Designing a nanobody against an Enterococcus glucose transporter IIA subunit

The target is subunit IIA of an Enterococcus PTS glucose transporter, possibly just one domain of it. The site is a largely hydrophobic patch of helix, strand and loop, with histidines and charged residues alongside.

Target sequence: MIVLDGIFLYLKEGIKVFFYKKNKINLYNPVDGNVKFIDESTDPVFAQKLLGDGFIVEPQKGSIYSPVNGRVTTIFPTKHAIGLTTSNGDELLLHMGINTVEMKGDGFEIFTKENELVTQDTLLAEIDINKIKERGYSSEIIVVITKNEKDFVVLNNIGILPHSKEIGSLSNGM

Starting nanobody: DVQLQASGGGSVQAGGSLRLSCVASQNVDDFRYLGWYRQVPGSQRERVALIMYTFISYAGSVEGRFTISRDNAKNSIYLQMNNLKPEDSAVYYCRAVRGTEYWGQGTQVTVSS

Co-folded model of the target and the binder:
């Protein structure tokens, strides 16, 4: 009997039975700051969950870490957003600021690359919060689960928290 | 006040293709969110595709078969549906959001075996 990542194979009895066990997906605070529910976003597109359920953080610092253990799938050319996947195939969007696509990368420095494996301790980006605010944009950090509309976030910790702290989990909707 | 007019539905055999169109009464450049939804009787509307800026996402059930796009010159949003299956049969609605949300009236897609 071989068990690997929830795969279960019975070899001895001549009958193969494969069991797939989904991993629990923890969510981590990506940035030192104030963790809030997604409906507190000042952007109606995020607050109404049009891209999916998630959470936001009002950053106190500009060092942005991965909100999940997973893989970088996309780094937007404008550097304001990063796509991520989990071992369960969940897709997340880490969106740094509101309307910050219009800054065309100014104030954003990326420290990761596509296909990189990341953990909650992996630095993904540095953002210039002062420049974002000076240009008239919100600096809030948004994390949304985009692939399955029924997936949702369960937050167990909110408020002012350090980066990389476990704050909740991703749940697959039924 | 924005009006969305959906069209392009119809009947098709499994494996076929349809292209849905949604024409807006105003310039779609101003909309940060554009989407296509579908609904079968007795169920809630489900999102099948969206665009926000350059970000595009598809429901897993349609990924690889459907393509959302926009044509700003024609104030239009499209859904190209390829390799259609009977389970894709539904009323399809376009959605646009600019502070306020707007819905098209729906267009019926029927896929027969």
């Amino acid at each position: 009997m071989i068990v690997l990542d929830g795969i279960f194979l019975y070899l001895k009895e001549g009958i193969k039975v494969f069991f797939y066990k989904k991993n629990k997906i923890n969510l981590y605070n990506p940035v030192d700051g104030n963790v809030k529910f997604i409906d507190e976003s000042t952007d109606p597109v995020f607050a109404q969950k049009l891209l999916g359920d998630g959470f936001i953080v009002e950053p106190q610092k500009g060092s942005i870490y991965s909100p999940v253990n997973g893989r970088v799938t996309t780094i937007f050319p404008t550097k304001h957003a990063i796509g991520l996947t989990t071992s369960n195939g969940d897709e997340l969007l880490l969106h740094m600021g509101i309307n910050t696509v219009e800054m065309k990368g100014d104030g954003f420095e990326i420290f990761t690359k596509e296909n990189e494996l990341v953990t909650q301790d992996t630095l993904l980006a540095e953002i210039d919060i002062n420049k974002i605010k000076e240009r008239g944009y919100s600096s809030e950090i948004i994390v949304v689960i985009t692939k399955n509309e029924k997936d949702f976030v369960v937050l167990n910790n909110i408020g002012i928290l350090p980066h990389s702290k476990e704050i909740g989990s991703l749940s697959n909707g039924m | 006040d924005v009006q969305l007019q959906a069209s392009g539905g119809g009947s098709v055999q499994a494996g076929g293709s349809l292209r849905l169109s949604c024409v807006a009464s105003q310039n779609v450049d101003d909309f940060r969110y554009l989407g296509w939804y579908r609904q079968v009787p007795g169920s809630q509307r489900e999102r099948v595709a969206l665009i926000m800026y350059t970000f595009i996402s598809y429901a897993g059930s349609v990924e690889g078969r459907f393509t959302i796009s926009r044509d700003n010159a024609k104030n239009s949003i499209y859904l190209q549906m390829n390799n259609l299956k009977p389970e894709d049969s539904a009323v399809y609605y376009c959605r646009a959001v600019r502070g306020t949300e707007y819905w098209g009236q729906g267009t019926q897609v029927t896929v027969s075996s």

Structures and binding outcomes here all come from computation, and none has been measured. Numbering is sequential along each chain and follows no antibody scheme.

Initially, the binder's Tyr33, Leu50, Met52 and Phe55 gather around target Leu51, while binder Arg32 pairs with target Asp43 and framework Arg47 hydrogen-bonds to the target's backbone. Mutations are always in the binder. Each step is compared with the reference, the best design so far.

Step 1 puts phenylalanine in place of Met52, glutamate in place of Tyr53 and phenylalanine in place of Thr54, and is predicted to stabilize the complex greatly. Phe52 keeps the methionine's contacts with target Val45, Phe46 and Leu51. Glu53 trades a hydrogen bond to target Asn99 for bonds to His80 and His95. Where threonine only grazed target Phe76, Phe54 rests against it, Pro77 and Val101. Both polar pairing and hydrophobic burial plausibly help, though their shares are unknown. This becomes the reference.

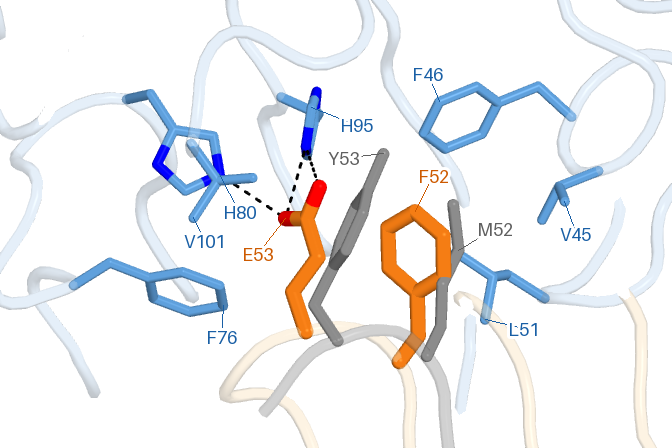
Phe52 and Glu53 near target Val45, Phe46, Leu51, His80 and His95, with old side chains gray, new ones orange and target residues blue. Dashes in these pictures mark polar contacts in a single prediction; the text counts only contacts that most of the models share.

In step 2, serine in place of Tyr33 is predicted to destabilize the complex. The tyrosine lies against target Leu50 and Leu51 and hydrogen-bonds to the Leu50 backbone. Serine only brushes Leu51, probably leaving the leucines too exposed.

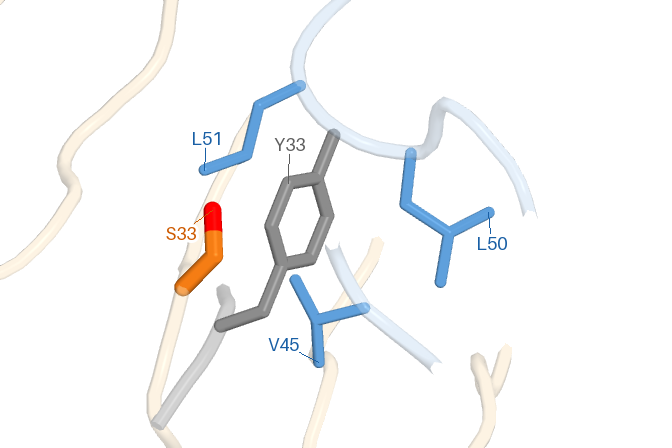
Serine in place of Tyr33, beside target Val45, Leu50 and Leu51.

Step 3, threonine in place of the binder's Leu50, also gives a less stable predicted complex. Contact with target Leu51 disappears, and binder Arg47 loses backbone hydrogen bonds while gaining a salt bridge to target Glu149. The shorter, more polar side chain seems unable to fill the space.

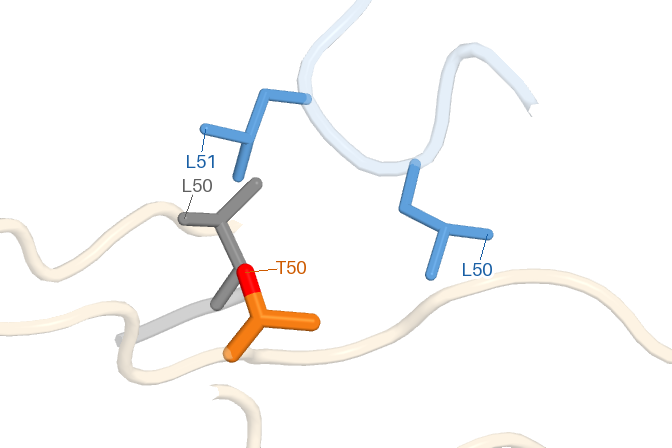
Threonine in place of binder Leu50, with target Leu50 and Leu51.

Step 4 combines lysine in place of Arg32, phenylalanine in place of Tyr33, arginine in place of Ser57 and asparagine in place of Arg98. Together they are predicted to stabilize the complex. Lys32 retains the links to target Asp43 and Asn99 and adds contact with Val45. Phe33 gives up the tyrosine's hydrogen bond but covers target Val45, Leu50 and Leu51. Arg57 forms a salt bridge with target Glu91, which serine merely grazed, and binder Glu63 no longer sits close to that like charge. Position 98 makes no lasting contact either way. Better charge matching may contribute, but no mutation is isolated. All four carry forward.

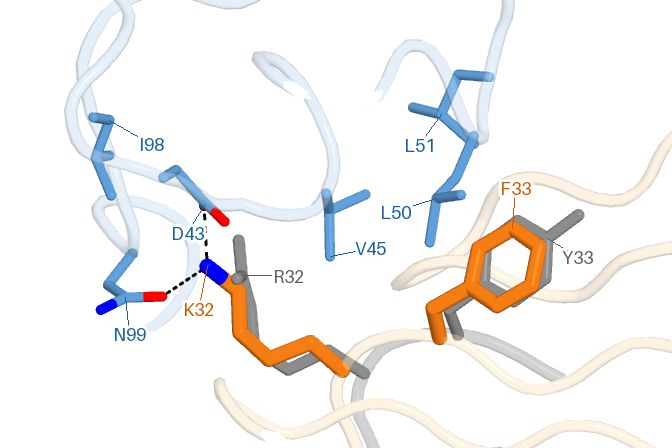
Lys32 and Phe33 replacing arginine and tyrosine, near target Asp43, Val45, Leu50, Leu51 and Asn99.

Step 5 uses phenylalanine in place of Leu50, glycine in place of Phe52, and methionine in place of both Glu53 and Phe55. The set is predicted to destabilize the complex severely, and the binder cannot be placed reliably. Removing the ring at 52 and the carboxylate that holds the target's histidines are plausible causes.

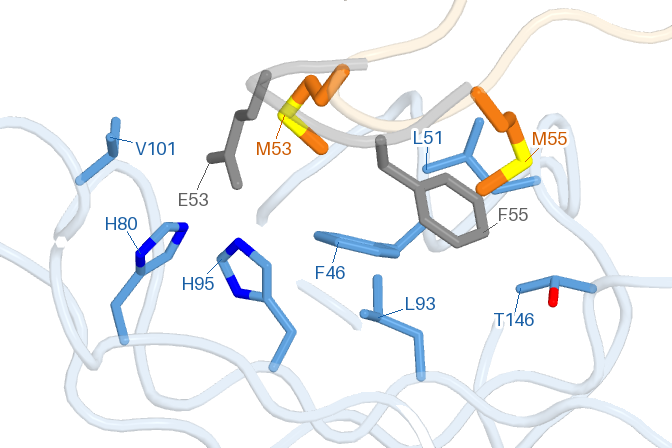
Met53 and Met55 with target Phe46, Leu51, His80, Leu93, His95 and Thr146.

Step 6 has tyrosine in place of Lys32, aspartate in place of Phe33, methionine in place of Phe52 and tyrosine in place of Phe55. Predicted stability falls sharply, again with no trustworthy binding geometry. Chemically, the set removes the partner of target Asp43 and puts a charge where a ring covered the target's leucines.

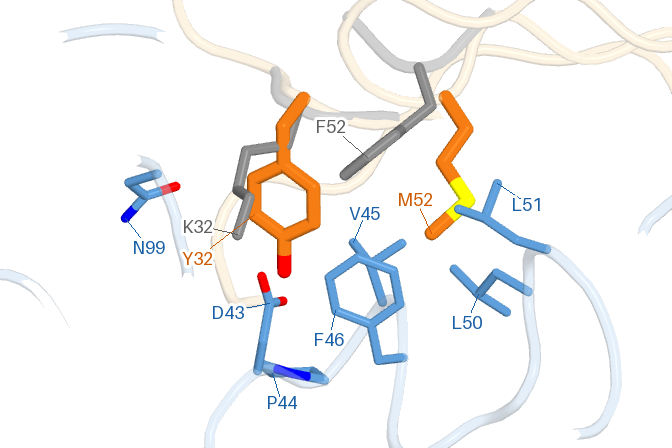
Tyr32 and Met52, overlaid on the earlier design's pose, near target Asp43, Val45, Phe46 and Leu51.

In step 7, leucine in place of Val28 leaves predicted stability about the same. Neither side chain keeps contact with the target, and the reference stands.

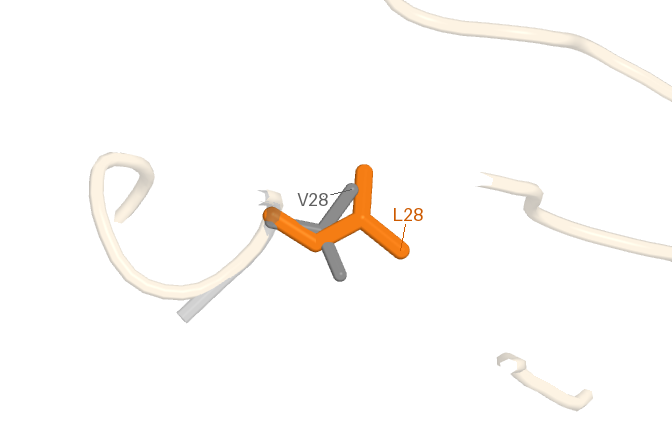
Leucine in place of Val28, with no target residue near enough to show.

Step 8, valine in place of Asp30, likewise has little predicted effect and is not kept. This CDR1 position also lies off the interface.

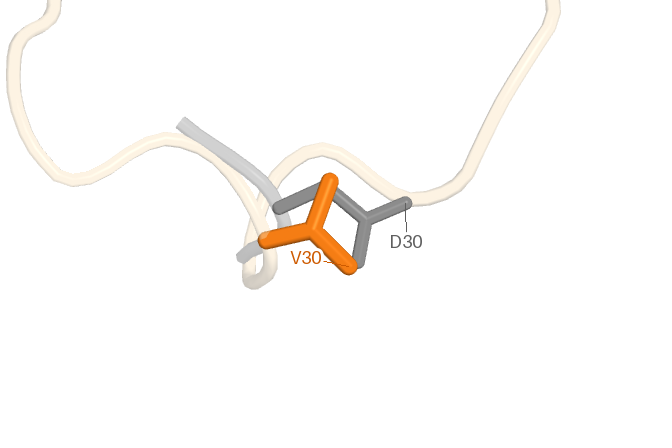
Valine in place of Asp30, with no target residue within drawing range.

Step 9 brings asparagine in place of Leu50, methionine in place of Phe52 and tyrosine in place of Phe54, and is predicted to destabilize the complex greatly. Met52 keeps the same partners, and Tyr54 keeps most. Asn50, however, only skims the target's leucines, and binder Arg47 loses backbone hydrogen bonds, although Arg57 gains some. The resemblance to step 3 suggests that a polar residue at 50 is part of the cost.

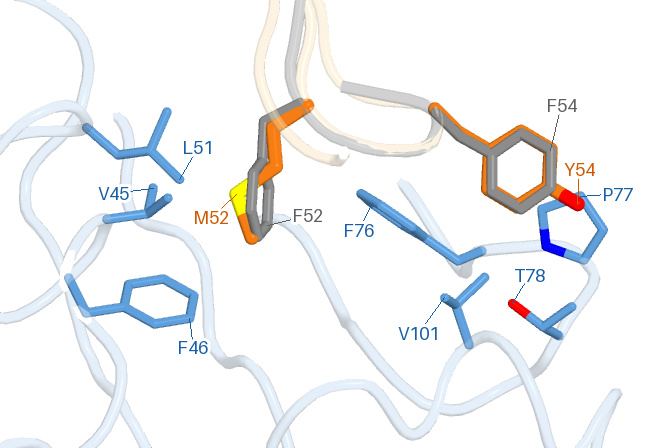
Tyr54 and Met52 with target Val45, Phe46, Leu51, Phe76, Thr78 and Val101.

With serine in place of Phe52, valine in place of Phe55 and tyrosine in place of Gly99, step 10 gives a much less stable predicted complex. Ser52 loses target Val45 and Phe46 and hardly reaches Leu51, while Val55 retains only Thr146. A new hydrogen bond from Tyr99 to target Asn99 apparently cannot offset the lost hydrophobic cover.

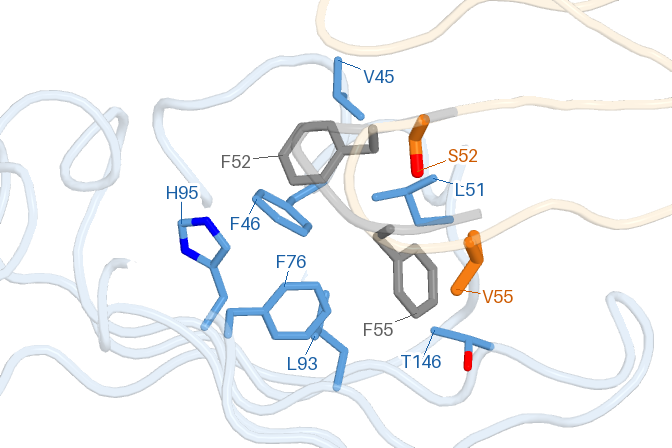
Val55 and Ser52 near target Val45, Phe46, Leu51, Phe76, Leu93 and Thr146.

Step 11, leucine in place of Phe55, is predicted to stabilize the complex. Leucine keeps target Thr146 but gives up Phe76 and Leu93, and binder Phe54 loses target Thr78 and Val101. Meanwhile, binder Arg57 now leans on Thr146 and hydrogen-bonds to it. Leucine may let that neighbor settle better, though the contacts do not fully explain the gain. This is the new reference.

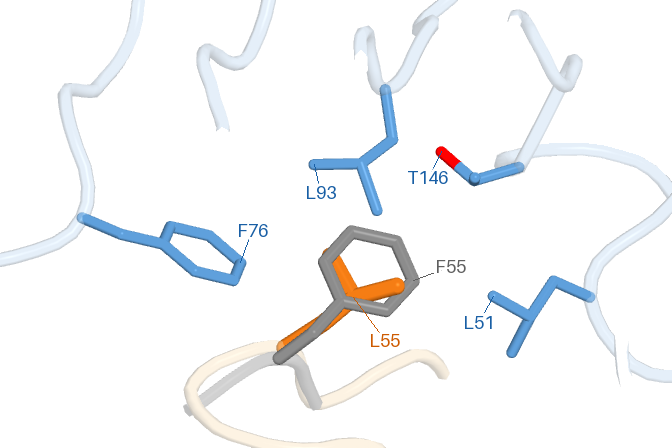
Leucine in place of Phe55, among target Leu51, Phe76, Leu93 and Thr146.

Step 12 introduces methionine in place of Phe33, valine in place of Leu55 and glutamine in place of Tyr58, with a large predicted loss of stability. Met33 holds target Leu50 but not Val45 or Leu51. Val55 swaps target Thr146 for Phe76 and Leu93, and Gln58 loses a faint touch on Lys147. Losing the ring at 33 may matter, as in step 2.

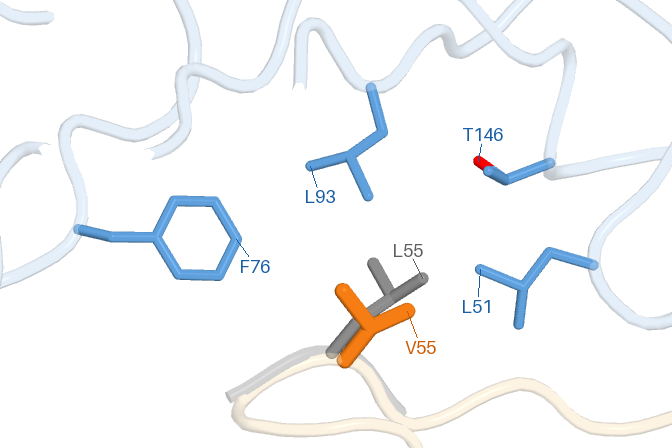
Valine in place of Leu55, with target Leu51, Phe76, Leu93 and Thr146.

In step 13, methionine in place of Val97 is predicted to be roughly neutral. It keeps target Val45 and Leu50 and reaches Pro44 too, but the added contact brings no clear benefit, so valine stays.

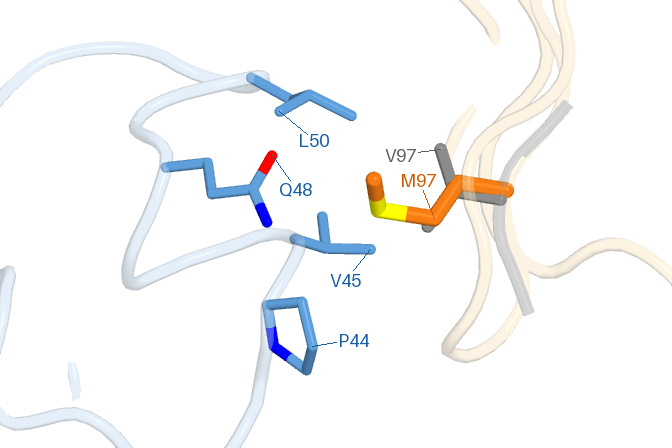
Methionine in place of Val97, near target Pro44, Val45, Gln48 and Leu50.

Step 14 puts isoleucine in place of Phe52, tyrosine in place of Phe54, histidine in place of Leu55 and phenylalanine in place of Tyr58. This is predicted to destabilize the complex strongly. The binder shifts: Ile52 leaves target Val45, Phe46, Leu51 and His95 for Phe76, and Tyr54 disengages. His55 moves to target Thr74, Phe76 and Pro77, while Phe58 just grazes Glu91. The new contacts seem a poor substitute for the original hydrophobic fit.

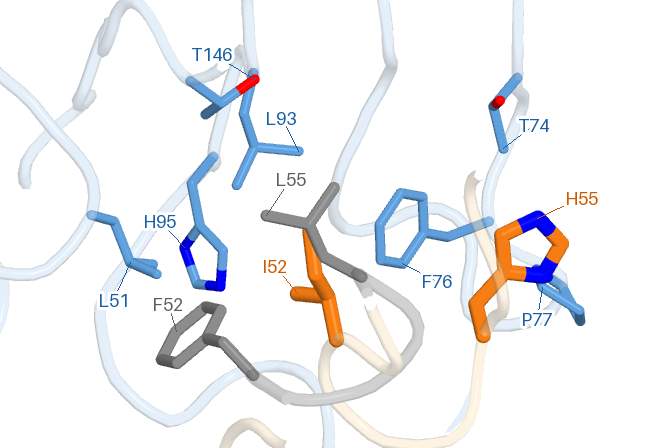
Ile52 and His55 with target Leu51, Thr74, Phe76, Pro77, Leu93 and His95.

Step 15 combines tyrosine in place of Phe52, isoleucine in place of Leu55, lysine in place of Arg95 and proline in place of Gly99, and lowers predicted stability. Tyr52 keeps the hydrophobic partners but loses target His95, and Ile55 exchanges target Thr146 for Phe76 and Leu93. Lys95 still meets target Leu50, and Pro99 settles against Pro44. These modest changes point to no single cause.

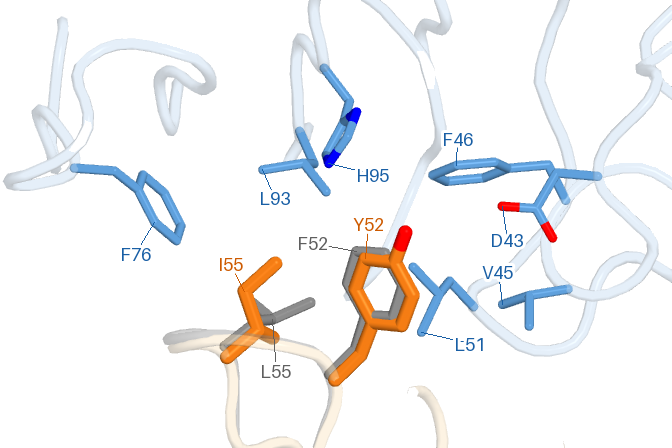
Tyr52 and Ile55 near target Val45, Phe46, Leu51, Phe76, Leu93 and His95.

Step 16, tyrosine in place of Phe54 alone, makes little difference to predicted stability and is not adopted. Either ring lies against target Phe76 and Pro77. The hydroxyl appears tolerated, so it is unlikely to explain steps 9 and 14 by itself.

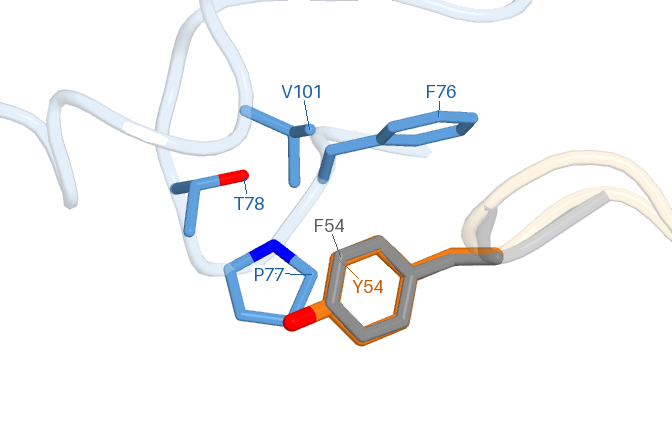
Tyrosine in place of Phe54, beside target Phe76, Pro77, Thr78 and Val101.

Step 17 has valine in place of Phe52, leucine in place of Phe54, asparagine in place of Leu55 and aspartate in place of Gly99. It is predicted to destabilize the complex heavily, leaving the binder's position uncertain. Losing both rings probably uncovers the target's hydrophobic patch, though the mutations cannot be separated.

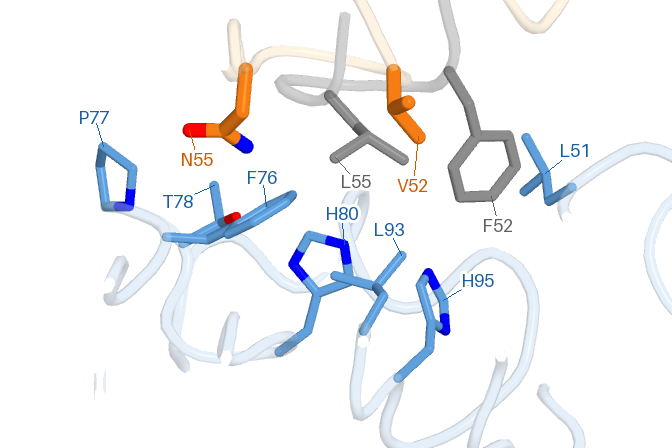
Val52 and Asn55 with target Leu51, Phe76, Pro77, His80, Leu93 and His95.

The best design is the step 11 reference, which carries the mutations of steps 1, 4 and 11. Its interface is modelled with confidence, and its predicted complex is far more stable than the starting one.

Final nanobody: DVQLQASGGGSVQAGGSLRLSCVASQNVDDFKFLGWYRQVPGSQRERVALIFEFLIRYAGSVEGRFTISRDNAKNSIYLQMNNLKPEDSAVYYCRAVNGTEYWGQGTQVTVSS

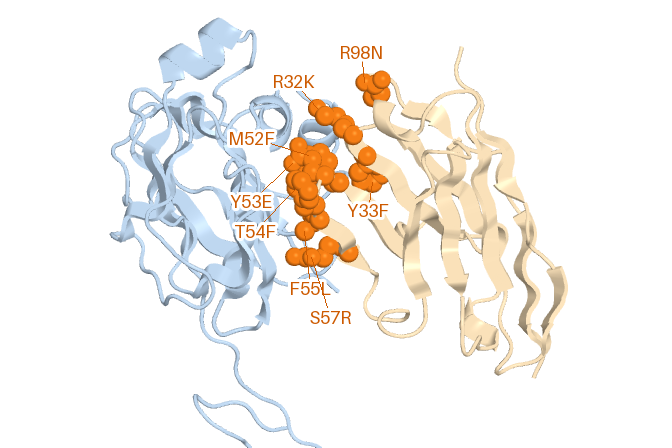
The final complex, with the target pale blue, the binder pale orange and side chains changed from the start as orange spheres.

The predictions favor a binder that covers target Val45, Phe46, Leu50 and Leu51 with phenylalanines at 33 and 52 and leucine at 50. They also favor an aromatic ring at 54 against target Phe76 and Pro77, and leucine over phenylalanine at 55, beside target Thr146. Around this core, the preferred design offers Lys32 to target Asp43, Glu53 to His80 and His95, and Arg57 to Glu91, while Arg47 holds the target's backbone. The evidence for Phe52 and the charged substitutions comes only from combined mutations.

The predictions argue against small or polar side chains at binder positions 33 and 50, and probably 52, and against rearrangements that cost Arg47 its backbone hydrogen bonds. The hydrophobic substitutions tried at 28, 30 and 97 offer little predicted gain.